Substitutions in a nanobody designed against a HicA-like toxin

The target was a HicA-like toxin with this sequence: MIASEPTADTLKRLRAAGFETRANSRKGKGSHTVYHCPHGPVTISVVTGHRETSPALVRKVNKAIAACKNNCE

The starting nanobody, numbered sequentially along its chain, was: QWQLVESGGGLVQAGGSLRLSCTASGFTLSSYSNGWYRQTAGNEREWVAFINRSGIIYYADSVEGRFTISRDNAKNTVYLQMNSLKPEDTAVYYCAAWGRRRRGRRRPQYWGQGTPVTVSS

Predicted complex (target, then binder):
Amino acid sequence: MIASEPTADTLKRLRAAGFETRANSRKGKGSHTVYHCPHGPVTISVVTGHRETSPALVRKVNKAIAACKNNCE
Amino acid sequence: QWQLVESGGGLVQAGGSLRLSCTASGFTLSSYSNGWYRQTAGNEREWVAFINRSGIIYYADSVEGRFTISRDNAKNTVYLQMNSLKPEDTAVYYCAAWGRRRRGRRRPQYWGQGTPVTVSS
Repeated sequence: MIASEPTADTLKRLRAAGFETRANSRKGKGSHTVYHCPHGPVTISVVTGHRETSPALVRKVNKAIAACKNNCE
Repeated sequence: QWQLVESGGGLVQAGGSLRLSCTASGFTLSSYSNGWYRQTAGNEREWVAFINRSGIIYYADSVEGRFTISRDNAKNTVYLQMNSLKPEDTAVYYCAAWGRRRRGRRRPQYWGQGTPVTVSS
């Protein structure tokens, strides 16, 4: 069971997991911001103009974070 | 002395299925994160599927629900099962692996030679 969450919390979780944004990733209201895993190809697009992240996107963010997990020594 | 060798590409009709294989020699594939990319003429390689060292899988949106990545550690092989193929999936498919000690790098350290896939309408 995955509930929605505030968008600010979603972004905080992504940043805490090491995801980065591209220099030109944000334009206008309701646009997506693309976050990139620093250790592989994983990316996730988050709608930053909405107050809450939908349950479907929360599930995808959880999976992206798990896939990006850094296994460096 | 390391190698990644792709196989299984070919010609298939739209709606069909194809299974690509990528066998590693010279290193243990499961000690690395693995993935598949594809490339059409005149374009950059596009990431398709990823499996990390712990077995967590993630797909590009364009293929999620149609493609499945898997790994067989006994055969040192990673697979890409491609179902419900579309003409837009026509590309050269590349196997890739990321080194364990790379920080701040998104680019794979190891690439295969590529295996061409053509999906006819």

All structures and effects on binding described here were computed, and none was tested by experiment.

The first mutant combined I56L and Y58N in CDR2 and was predicted to bind far more weakly than the starting design. I56 had rested against target A66 and A67, while Y58 had covered target V42, K60, K63, A64 and A67 and hydrogen-bonded to the T43 backbone. The mutant could not be placed reliably on the target. Losing a broad aromatic ring was a plausible cause, although the two substitutions were not separated.

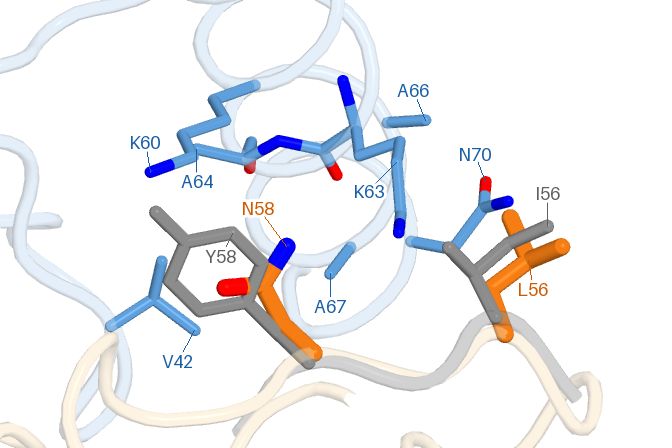
Y58N and I56L are shown near target V42, K60, K63, A66 and A67, with old side chains gray, new ones orange and target residues blue. Each close-up shows one of several predicted models, with close polar atoms joined by dashes; the text goes by what most predictions agree on, which may be fewer bonds.

Pairing N52L with R106V was expected to reduce affinity sharply. N52 had hydrogen-bonded to the target backbone at A66 and A67. R106, in CDR3, had formed a salt bridge with target E20 and lain along H36, C37, P38 and G40. No dependable complex emerged. Neither hydrocarbon side chain could supply those polar bonds, so either might have been responsible.

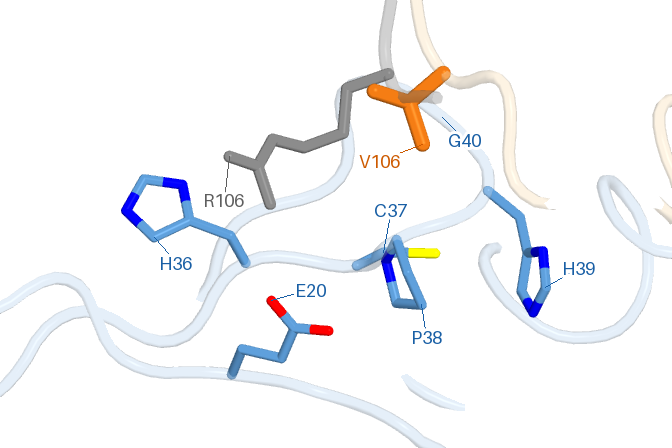
R106V is shown with target E20, H36, C37, P38 and G40.

G104E in CDR3 left predicted affinity about the same. The glycine had only grazed target P38 and H39, and the glutamate found no lasting partner, suggesting that this position lay outside the working interface.

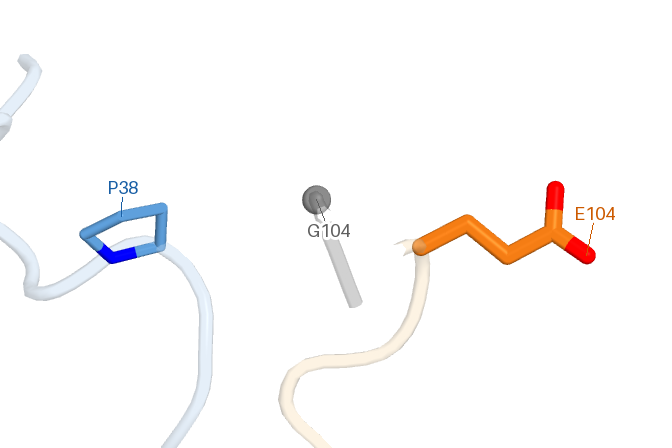
G104E is shown beside target P38.

The neighboring substitution R105S was predicted to make little difference to binding. Arginine had brushed target P38, H39 and G40, and serine still brushed the first two. The long, charged side chain apparently added little.

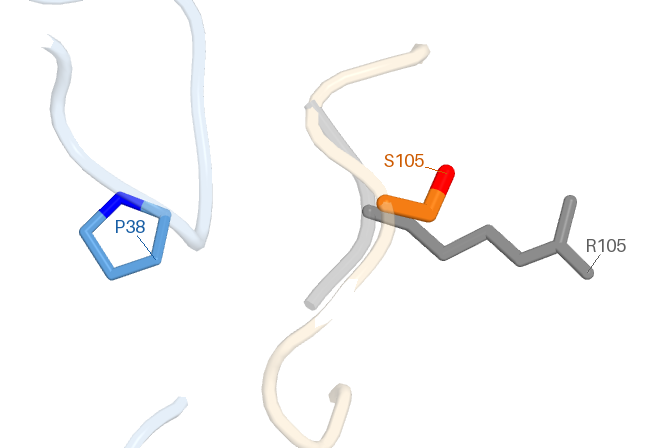
R105S is shown beside target P38.

With R100T, also in CDR3, predicted affinity held roughly steady. Arginine had made no persistent contact, and threonine scarcely reached target E73. The starting design remained the current lead.

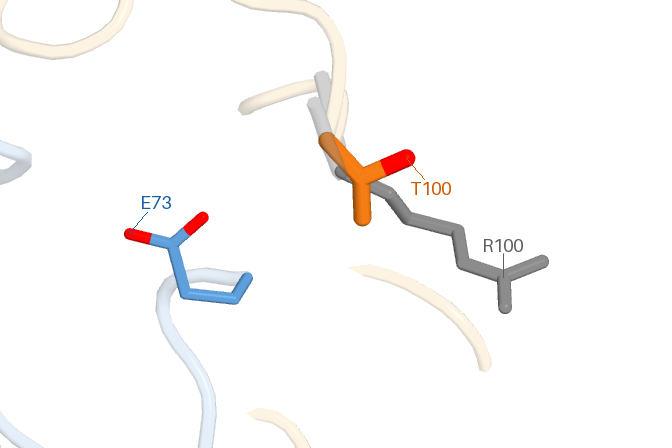
R100T is shown near target E73.

N52A was predicted to diminish binding. Alanine touched target N70 but gave up the hydrogen bonds to the A66 and A67 backbone. A new backbone hydrogen bond from binder Y59 to target K60 apparently did not compensate, pointing to the asparagine amide as an anchor at the end of the target helix.

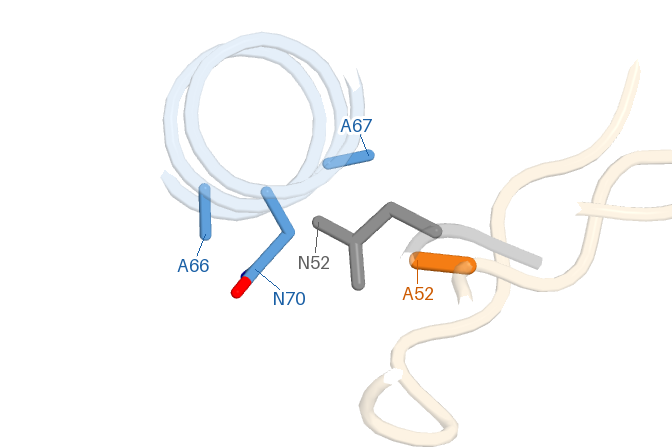
N52A is shown with target A66, A67 and N70.

When N52A was combined with R53I in CDR2, predicted affinity fell steeply, and no convincing bound arrangement was found. The loss exceeded that from N52A alone, implicating the isoleucine in this setting. R53 had held no stable contact with the target, so the contacts did not explain the extra cost.

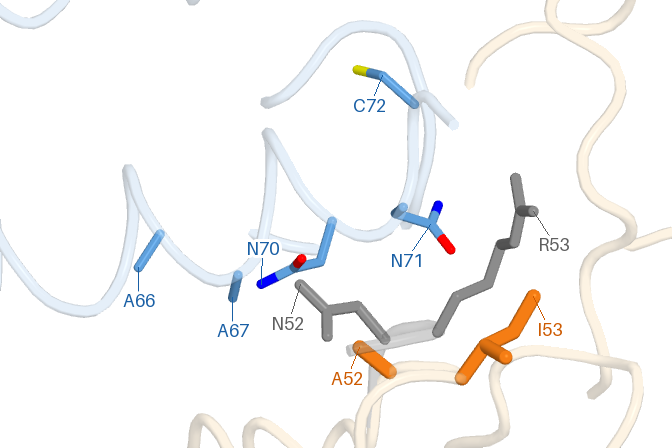
N52A and R53I are shown with target A66, A67, N70, N71 and C72.

The CDR2 mutant F50A was predicted to bind far worse. Phenylalanine had covered a nonpolar patch formed by target P41, V42 and A67. The mutant's placement was uncertain, but a methyl group probably could not fill the space left by the ring.

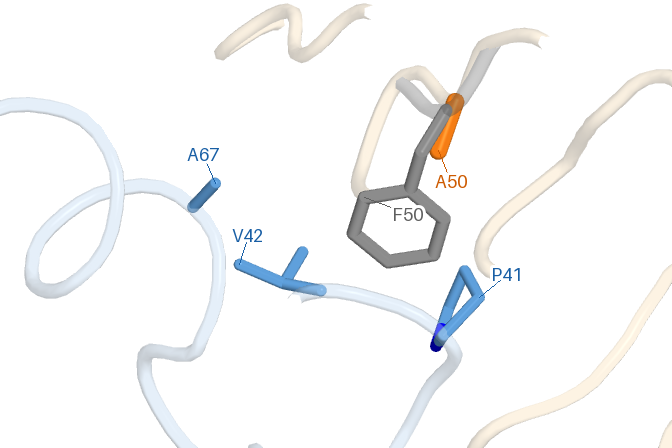
F50A is shown with target P41, V42 and A67, with the mutant superimposed on the earlier design's pose.

Y58F was expected to enhance affinity, and this mutant became the current lead. Removing the hydroxyl cost the hydrogen bond to the target T43 backbone. The ring also left target A67 but stayed against V42, K60, K63 and A64, while binder framework residue W47 gained contact with target V42. A site lined by valine, alanine and the hydrocarbon stems of lysines may have suited a wholly nonpolar ring. Because burying a polar group costs its bonds to water, an interface hydrogen bond is not always a net gain.

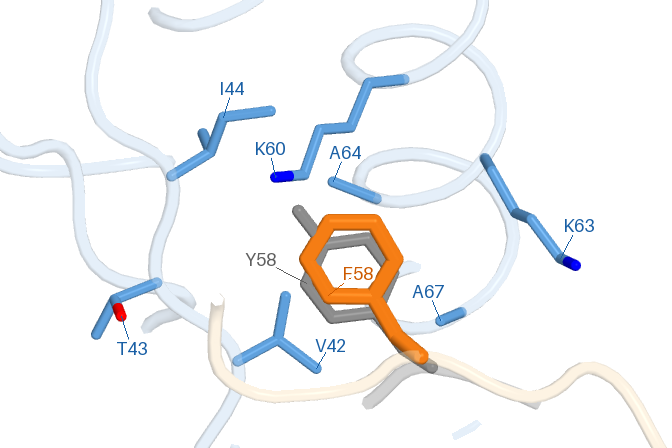
Y58F is shown with target V42, T43, K60, K63 and A64.

F58V together with G104E was predicted to bind much more weakly than the new lead. Valine touched only target A67, abandoning the ring's contacts, while position 104 still skimmed target P38 and H39. Binder R53 gained a hydrogen bond to the target E73 backbone. Since G104E had been neutral earlier, the missing ring was the likelier cause.

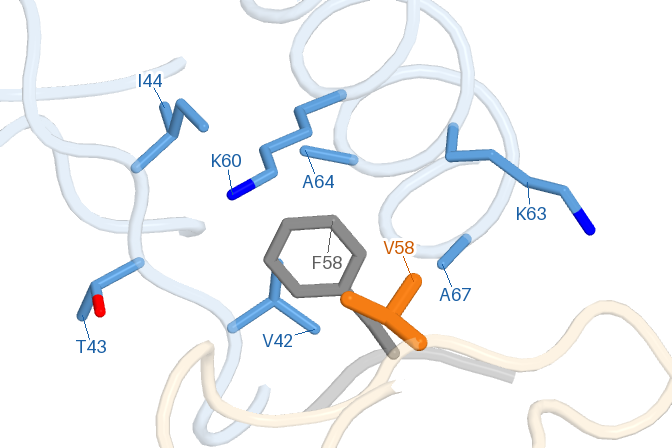
F58V is shown with target V42, K60, K63, A64 and A67.

R106K left predicted binding essentially unchanged and was not kept. Lysine preserved the salt bridge to target E20 and, like arginine, sat near the positive charge of target R22. It lost the contacts with target H36 and P38 and the hydrogen bond to the C37 backbone, while binder R53 gained a salt bridge to target E73. The lost contacts may have been minor, or offset by that gain.

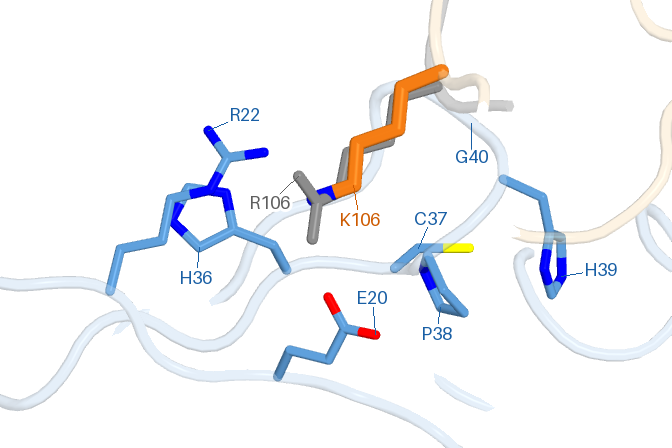
R106K is shown with target E20, R22, H36, C37 and P38.

Combining F50L and F58W was predicted to diminish binding greatly. In the current lead, F50 had contacted target P41, V42, A67 and N71, and F58 the adjoining patch around V42 and A64. The mutant gave no trustworthy complex. Leucine may have been too small or tryptophan too bulky, but their effects could not be told apart.

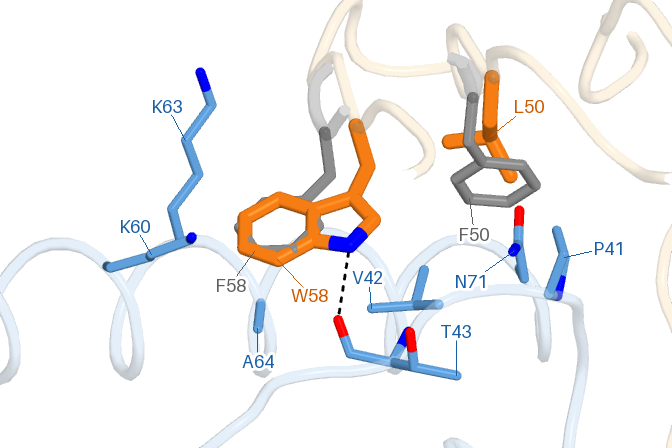
F58W and F50L are shown with target P41, V42, K60, K63, A64 and N71.

R53H in CDR2 with R101S in CDR3 was predicted to boost binding, and both joined Y58F in the current lead. R53 had by now been hydrogen-bonding to target N70, whereas histidine lay against K69 and N71. R101 had only skimmed target H39 and C72, whereas S101 bonded through its backbone to N70. Binder S31 and R102 added backbone hydrogen bonds to target N71 and N70, respectively, and binder R100 settled against N71. The shorter side chains may have let the nanobody fit more closely around the target's C-terminal loop, although this mutant could not divide the credit between them.

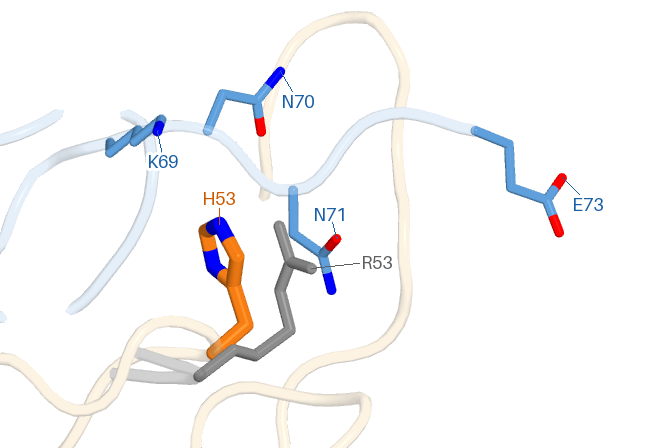
R53H is shown with target K69, N70, N71 and E73.

With F58V alone on this lead, predicted affinity fell. Valine still reached target V42 and K63 but not K60 or A64, and binder E64 lost its salt bridge to target K60. Binder F50 and N52 gained contacts with target G40 and A67, respectively, apparently too little to replace the ring.

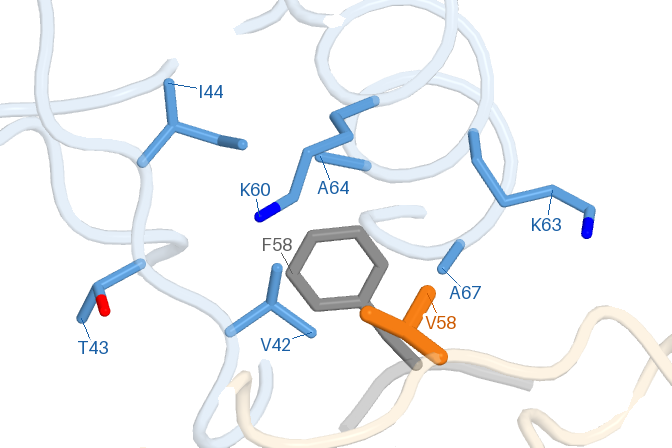
F58V is shown with target V42, K60, K63 and A64.

The mutant carrying both H53R and F58V was predicted to bind far worse than the current lead. Valine again reached only target V42 and K63, and arginine traded histidine's contacts for a backbone hydrogen bond to target N70. Binder S33, N52 and S54 gained contacts at target N70 or N71, but binder S31 lost its bond to N71, and N52 lost its bonds to the target helix. The larger drop than with F58V alone suggested that H53 mattered, at least alongside V58.

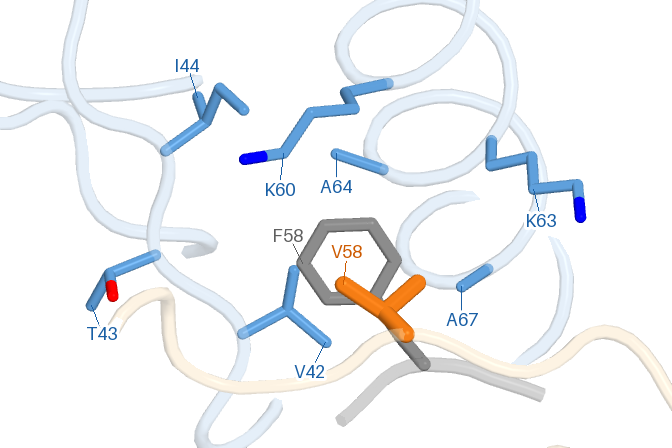
F58V is shown among target V42, T43, I44, K60 and K63.

W98Y in CDR3 was expected to reduce affinity. Tyrosine met target G40 and P41 just as tryptophan had, and binder N52 gained contact with target A67. However, binder R100 and R106 lost contact with target N71 and H36, respectively. The larger indole may have covered the glycine and proline better or helped position CDR3.

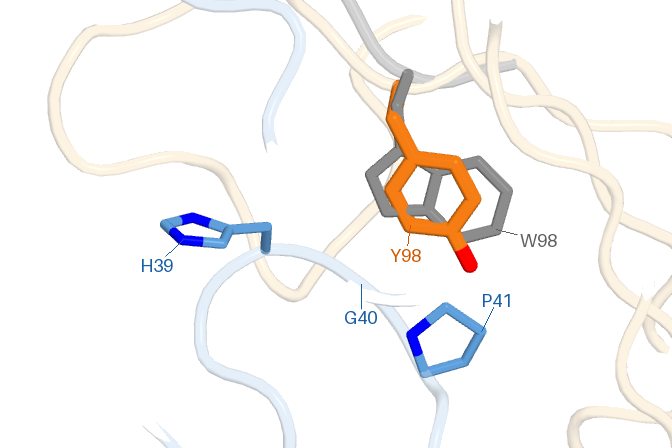
W98Y is shown with target H39, G40 and P41.

N52M was predicted to diminish binding severely, and the mutant had no reliable position on the target. Methionine could not donate the hydrogen bonds that asparagine had made to the target A66 and A67 backbone. Alanine and leucine shared that limitation, and extra bulk may have added to the cost here.

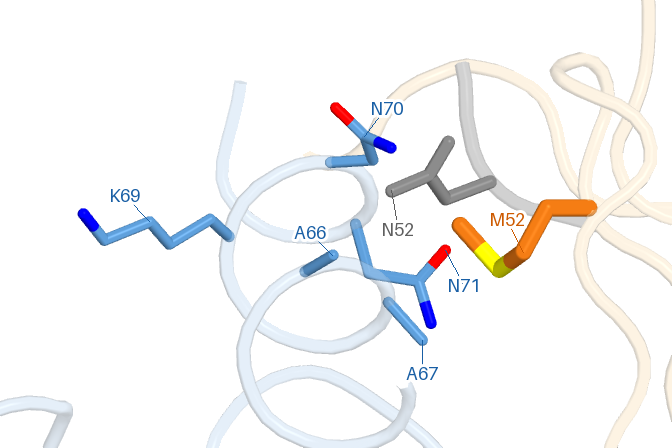
N52M is shown with target A66, A67, K69, N70 and N71.

With W98I and R106K together, predicted affinity fell sharply. Isoleucine kept contact with target P41 but not G40, and lysine only grazed target P38, H39 and G40, where arginine had rested on H36 and P38. Binder S31 and S101 lost their hydrogen bonds to the C-terminal loop, and binder H53 left target K69. R106K had been tolerated in an earlier lead, making W98I the stronger suspect, though a joint effect remained possible.

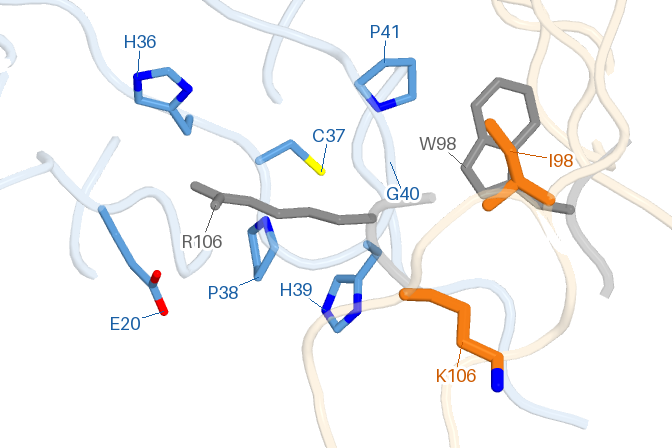
R106K and W98I are shown with target E20, H36, P38, G40 and P41.

The best design overall carried R53H, Y58F and R101S. It was predicted to bind far more tightly than the starting nanobody, with moderate confidence in the modeled interface.

Its sequence was: QWQLVESGGGLVQAGGSLRLSCTASGFTLSSYSNGWYRQTAGNEREWVAFINHSGIIFYADSVEGRFTISRDNAKNTVYLQMNSLKPEDTAVYYCAAWGRSRRGRRRPQYWGQGTPVTVSS

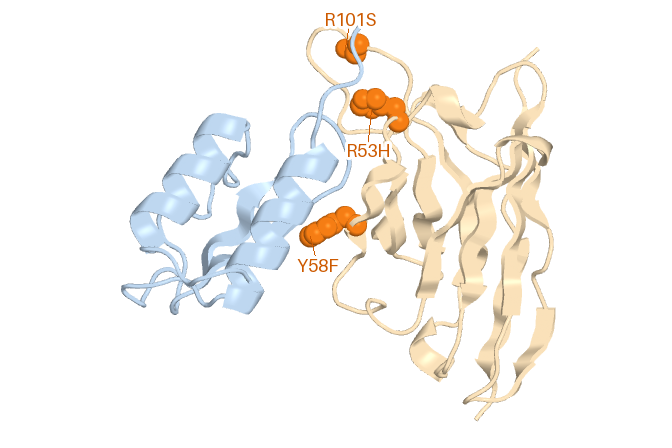
The whole final complex is shown with the target pale blue, the binder pale orange and the side chains changed by R53H, Y58F and R101S as orange spheres.

Against this target, the predictions favored an aromatic core: binder W47 and F50 over target P41 and V42, binder F58 between V42 and the target helix, and binder W98 on target G40 and P41. Phenylalanine was preferred to tyrosine or valine at position 58, and tryptophan to tyrosine at 98. Beside this core, they favored asparagine at 52 for bonding to the helix backbone, and H53 with S101, a pairing that came with more backbone hydrogen bonds to target N70 and N71. Binder D61 and E64 formed salt bridges with target K60, but neither was varied.

The changes to avoid, according to the predictions, were shrinking the aromatic side chains at 50, 58 or 98 and placing a nonpolar residue at 52. Binder positions 100, 104 and 105 tolerated the single substitutions tried in the starting design, and 106 tolerated lysine in the Y58F lead, but none of these raised predicted affinity.